Binder mutations against an Fe2OG dioxygenase domain-containing protein

The target is an Fe2OG dioxygenase domain-containing protein from Pentapetalae.

Target sequence: MLLQIHPGPNFCRRSTIEAFARTAATLAQSIAEILALHLGVKTRFFAENCAASSSYLRMNRYPPCPLSSLVYGIVPHTDSDFLTILHQDQIGGLQFKKNGSWLSLRPNPDALIISIGDLFQVIFNQMELQSDARLAYNLSIEHRVAAPREVERFTVAYFYCPSDDAVVQSCGKPAMYRKFSFREYRQQIQKDVEATGDKVGLSRFLI

Starting minibinder: MVKFRLISFRKVIGLKSPKDDDYRLNLEDVKTGGIHTYEIPKDDISEENKKYAEENQGKDIYIDYNGKIMTPEDLAKQ

A model of the two together, with the target as the first chain:
Amino acid sequence: MLLQIHPGPNFCRRSTIEAFARTAATLAQSIAEILALHLGVKTRFFAENCAASSSYLRMNRYPPCPLSSLVYGIVPHTDSDFLTILHQDQIGGLQFKKNGSWLSLRPNPDALIISIGDLFQVIFNQMELQSDARLAYNLSIEHRVAAPREVERFTVAYFYCPSDDAVVQSCGKPAMYRKFSFREYRQQIQKDVEATGDKVGLSRFLI
Amino acid sequence: MVKFRLISFRKVIGLKSPKDDDYRLNLEDVKTGGIHTYEIPKDDISEENKKYAEENQGKDIYIDYNGKIMTPEDLAKQ
């Protein structure tokens, strides 16, 4: 889902970042509650487990590289949150995996990119989504960032996360994933990155 | 050719099978300070280049525009 934000008088960098953070936080909670409502999940779950202090903002600078066709700014991965709200500049480089292929998203600095992370994939429980062939059962989308060729790229991302003690589980039956706390998930990811170089992610939690 | 400081070189284990294993170089472009990741499938990197990368972590290396890790011997042929 893309949401276009109209440019305002934003020459004050501090007020622009603060406005993005407030907008992203409000938008993330609203999206999460709308999705929860459609799934029959109690919407108060997000109010109780996703305080503003649980979520975070990340600013990324991607310097140019002459070998941009060979190197990544960020390697392929999924996000370990509920959802991510991203603003990017006009440079591009974000790619999403769909049906085994990498698709480039045309950059639009007037739009926000909203992507679903691993925690919502657990809640959705892929079996409940398969009745609509248009809905991807890979709800937590794998993505990567190519290095820019000539001009640096800037992004600002808001990561909508629960507290460490929040328990994440499928909303339906049979569950595809065993339930876990967010702390347990992060600790497993750290262990797998140390052992293998990669996150591994939700496959560790398949029943 | 581009000059990088080789921050690290490691094997990355394939999730589906060992055939999907890669080698990962974390690179700092010495001109810009930019941090980049270069992944090479295990079958696309020679034993000579593996040994060179292992021995030169923390040091400057060159990579050509085709992605070849340029050893001192390769550079001498330029």

All structures and outcomes here are computed predictions rather than measurements.

Mutant 1. Y38I replaces a tyrosine on binder strand 3 that rests against target L70 and V71. Predicted affinity decreases sharply relative to the starting design, which remains the current lead. The mutant cannot be placed reliably on the target, so its contacts are unknown. A shorter, branched side chain probably cannot cover this hydrophobic patch as the ring does.

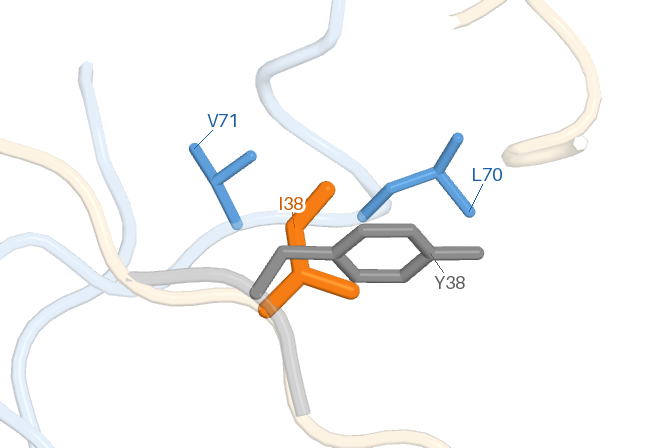
Y38I beside target L70 and V71, with the old side chain gray, the new one orange and target residues blue. Here and below, any dashes link polar atoms that lie close in one sampled model; the text counts only contacts that most of the models share.

Mutant 2. D21S changes a binder loop aspartate that has no lasting contact with the target. Predicted affinity is about the same, and the mutation is set aside. Serine also finds no partner, which likely explains the indifference despite small contact shifts elsewhere.

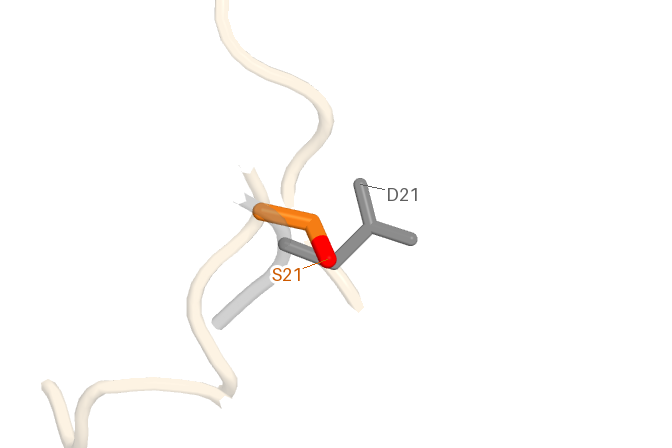
D21S, with no target residue near enough to draw.

Mutant 3. Y65E puts glutamate in place of a binder loop tyrosine lying against target P66 and L67. The mutant outperforms the starting design in silico and becomes the current lead. Glutamate only grazes target L67 and L70, so the contacts do not explain the gain, though the ring appears dispensable.

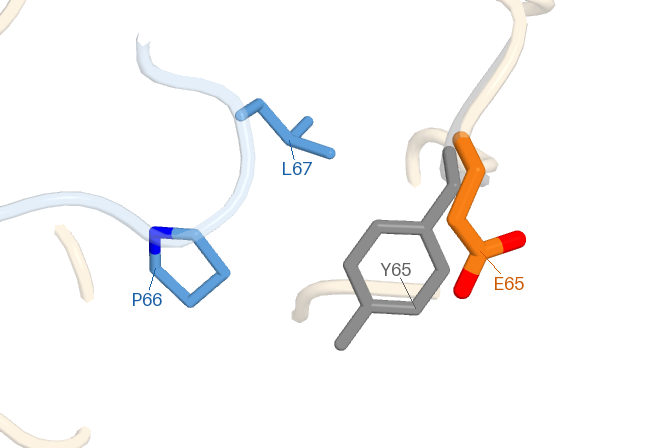
Y65E beside target P66 and L67.

Mutant 4. T37R alters a threonine on binder strand 3 that touches target V75 and shares a backbone hydrogen bond with target Y72. The result is a predicted loss, so threonine stays. Arginine retains these contacts and bonds to the target G73 backbone, but binder R10 and I13 lose their hydrogen bonds to target V193 and T196, respectively. Accommodating the long side chain may disturb that other part of the interface.

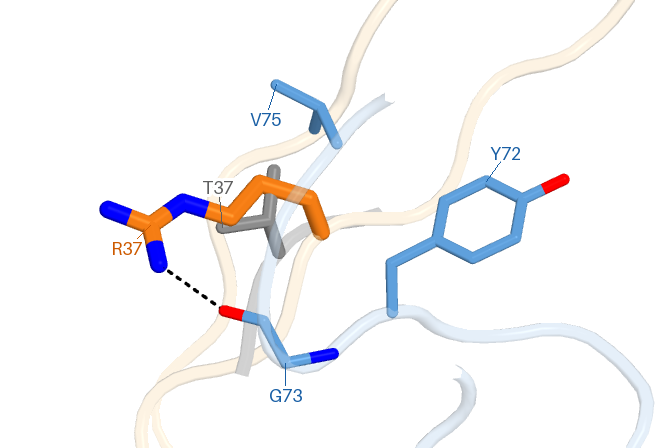
T37R with target Y72, G73 and V75.

Mutant 5. R24T replaces an arginine on binder strand 2 that forms a salt bridge with target D198, bonds to the target G197 backbone and touches target V75. Predicted affinity decreases, and the mutation is dropped. Threonine makes no stable contact, probably because it lacks the reach and charge. Binder I13 also loses its backbone bond to target T196, while binder R10 trades a bond to target V193 for one to G197.

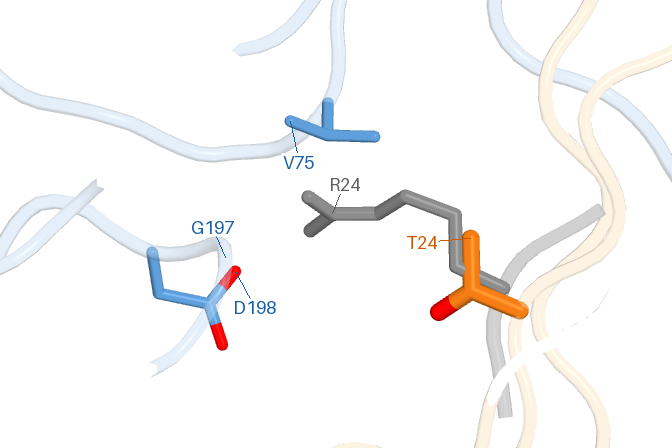
R24T with target V75, G197 and D198.

Mutant 6. D64G removes a binder loop side chain at a position that brushes target L67 and L70. The mutant is about level in silico with the current lead, which stands. Glycine keeps only a faint contact with target L67, suggesting that the aspartate contributes little.

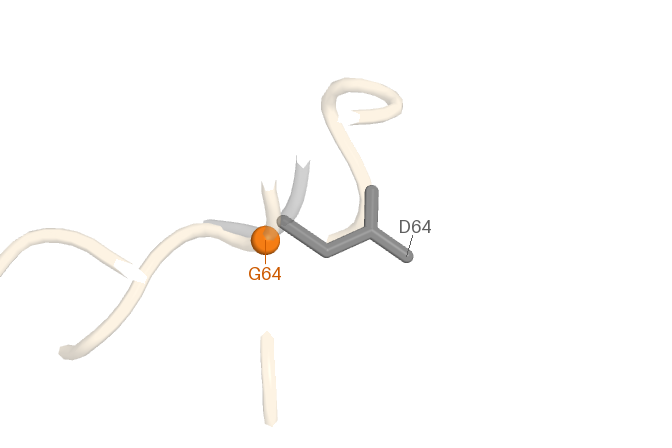
D64G, with no target residue within drawing range.

Mutant 7. H36F exchanges a histidine on binder strand 3, set against target C65 and V71, for phenylalanine. Predicted affinity increases, and the current lead becomes Y65E+H36F. The new ring preserves those contacts and also reaches target A147. This largely nonpolar site plausibly suits a hydrophobic side chain better than a polar imidazole.

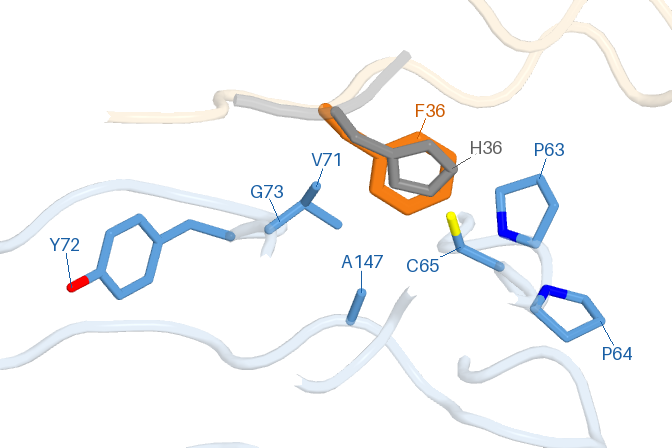
H36F among target residues including C65, V71 and A147.

Mutant 8. D64Y returns to the binder aspartate at the fringe of target L67 and L70. It underperforms the current lead in silico and is discarded. Tyrosine still only skims those leucines. Elsewhere, some contacts form, but binder Y38 loses touch with target V71. The added bulk may unsettle that packing, which would fit with glycine being tolerated.

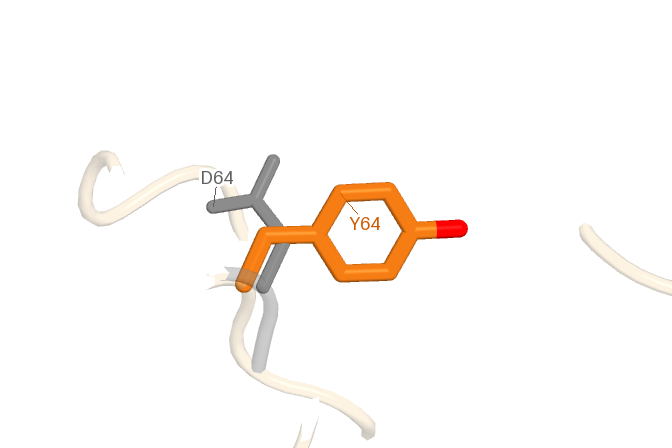
D64Y, with no target residue close enough to show.

Mutant 9. R10E reverses the charge of an arginine on binder strand 1 that bonds to the backbones of target V193, E194 and A195 and lies over G197. A large predicted loss follows, and arginine is retained. Glutamate holds no persistent contact, and binder V12 shifts from target G197 to D198. The carbonyls at this target helix end, together with nearby acidic residues, probably repel a negative charge.

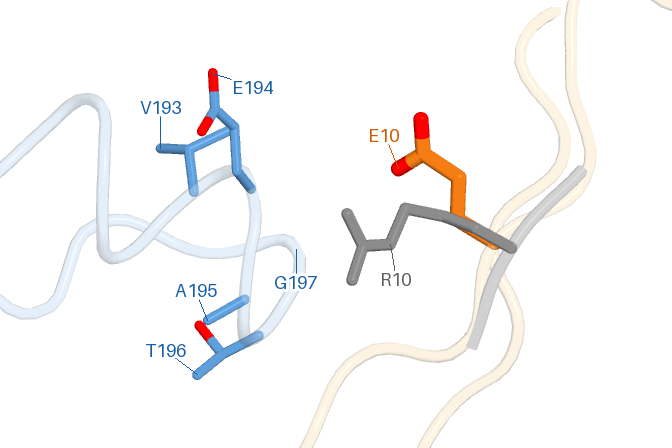
R10E beside target V193 through G197.

Mutant 10. D22K reverses the charge of an aspartate on binder strand 2 that has no regular target partner. This brings a predicted gain, making Y65E+H36F+D22K the current lead. Lysine makes only glancing contact with target D198. Binder V12 now touches that aspartate too, while binder R10 gives up its bond to target A195. Relief of repulsion near target D198 is a likely reason for the gain.

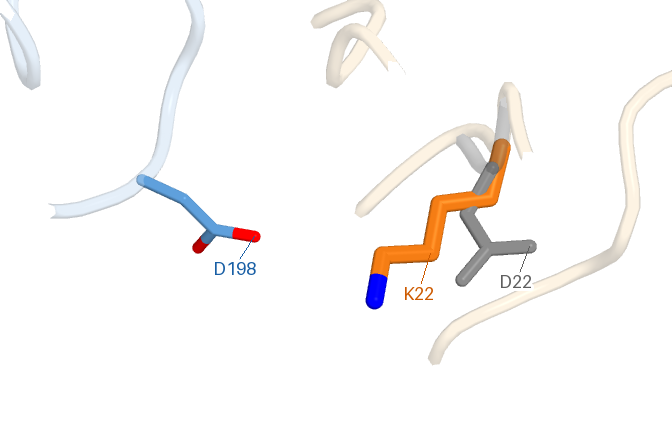
D22K beside target D198.

Mutant 11. F36V shrinks the binder side chain that meets target C65, V71 and A147. Predicted affinity hardly moves, and phenylalanine stays. Valine contacts target C65 and V71 without reaching A147. The earlier gain over histidine therefore seems to owe more to nonpolar character than to extra reach.

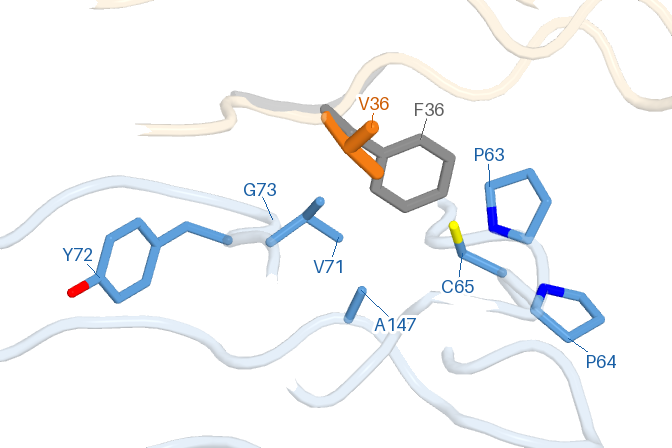
F36V among target residues including C65, V71 and A147.

Mutant 12. K11L replaces a lysine on binder strand 1 that just grazes target T196. There is no clear predicted change, so the current lead holds. Leucine touches the same residue just as lightly, suggesting that this side chain matters little to the interface.

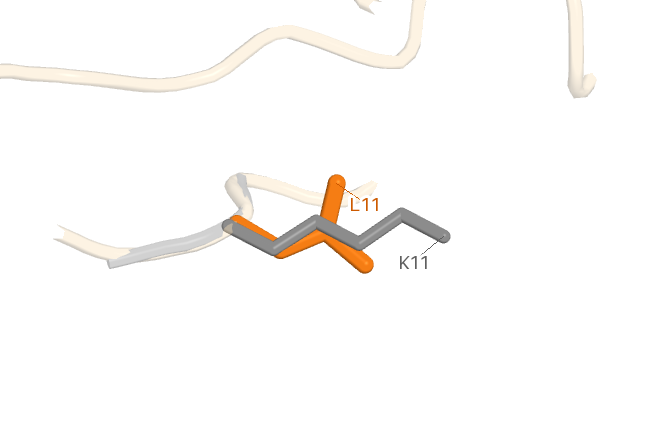
K11L, with no target residue near enough to appear.

Mutant 13. V12Y enlarges a valine on binder strand 1 that sits against target G197 and D198. The mutant underperforms in silico by a wide margin and is not kept. Tyrosine lies against target T196 and G197, while binder R10 loses its bond to target V193 and its packing against G197. The ring probably crowds a place where the two proteins approach closely.

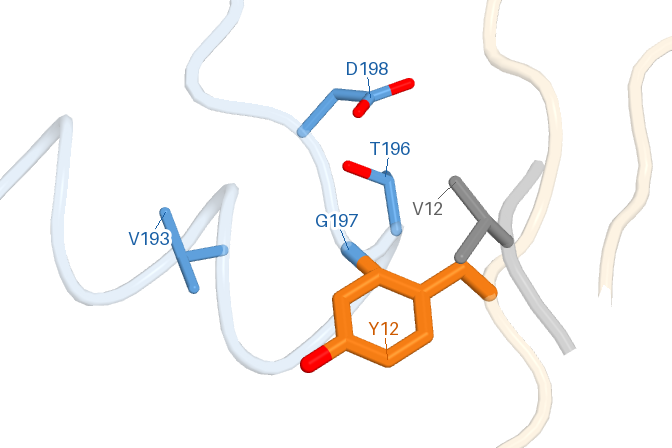
V12Y with target V193, T196, G197 and D198.

Mutant 14. T37V swaps a hydroxyl for a methyl on the binder residue that pairs with the target Y72 backbone and touches target V75. Predicted affinity is essentially unchanged, and threonine remains. Valine makes the same contacts. Taken with the arginine result, this suggests that a compact, strand-favoring shape counts for more than the hydroxyl.

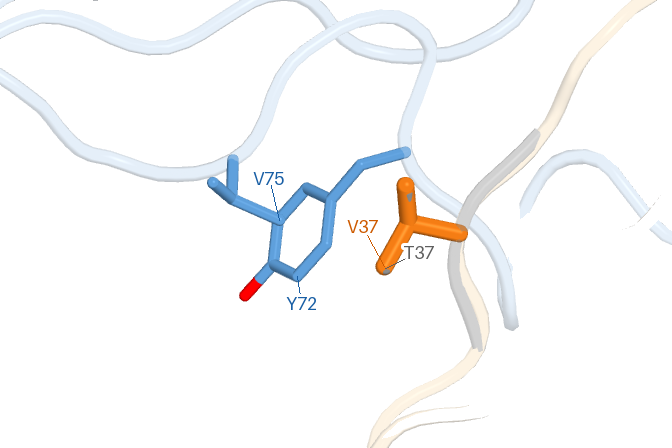
T37V with target Y72 and V75.

Mutant 15. K22R substitutes arginine for the binder lysine in light contact with target D198. The two perform about equally in silico, so lysine is kept. Arginine does form a salt bridge with target D198. Its lack of added benefit suggests that the charge at this position matters more than a particular pairing.

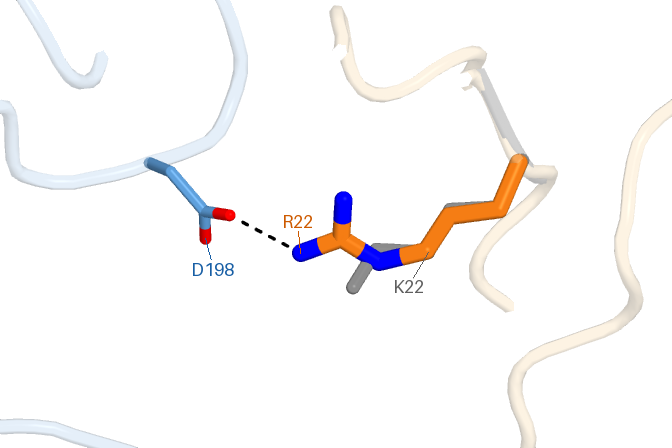
K22R beside target D198.

Mutant 16. R10Y places a ring where the binder arginine bonds to the backbones of target V193 and E194 and covers G197. Predicted affinity stays about level, and the current lead is unchanged. Tyrosine loses the hydrogen bonds but still covers target G197, and binder R24 regains contact with target V75. Those bonds thus appear replaceable, and the glutamate penalty more likely reflects negative charge, lost packing or both.

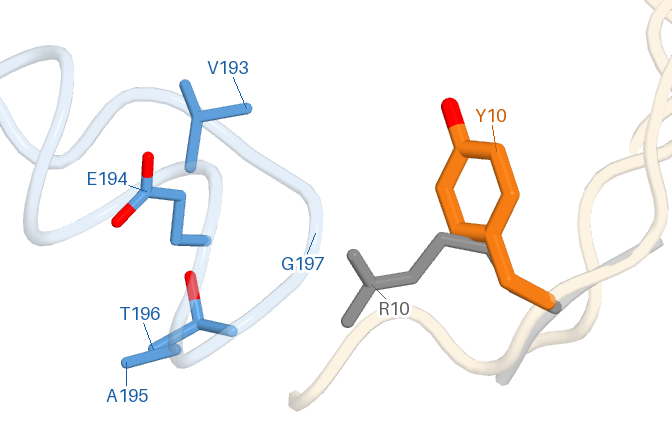
R10Y beside target V193 through G197.

The best design overall is Y65E+H36F+D22K, which far outperforms the start in silico and has a confidently modelled interface.

Final sequence: MVKFRLISFRKVIGLKSPKDDKYRLNLEDVKTGGIFTYEIPKDDISEENKKYAEENQGKDIYIDENGKIMTPEDLAKQ

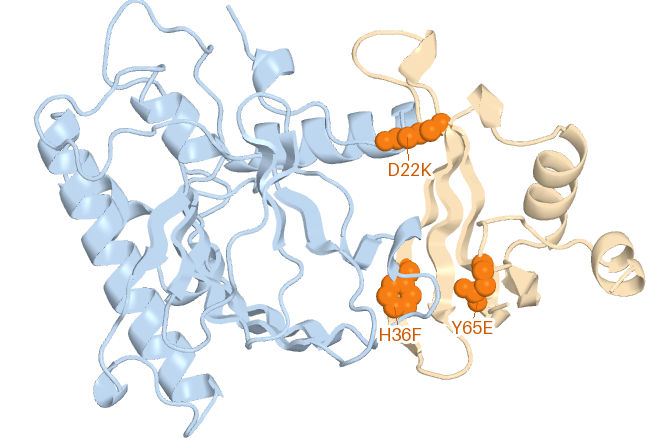
The final complex, with the target pale blue, the binder pale orange and the side chains that differ from the start as orange spheres.

The predictions favor a binder that engages two regions of this target. The first is the mostly nonpolar stretch from target P63 to V75. Here they favor tyrosine over isoleucine at binder position 38, a hydrophobic residue such as phenylalanine or valine at 36, and a compact threonine or valine at 37, whose backbone pairs with target Y72. Binder V2, F4 and I63 also cover target L67, though no mutant tests them. At the edge of this patch, binder position 65 does better with glutamate than tyrosine, for unclear reasons.

The second region is the helix end and loop from target V193 to V200. Here the predictions favor arginine at binder position 24 to reach target D198, with lysine or arginine at binder position 22. They also favor a small side chain such as valine at binder position 12 and arginine or tyrosine at 10, alongside the backbone bond from binder I13 to target T196. On the binder, they disfavor negative charge at 10 or 22, shortening at 24 or 38, and added bulk at 12, 37 or 64.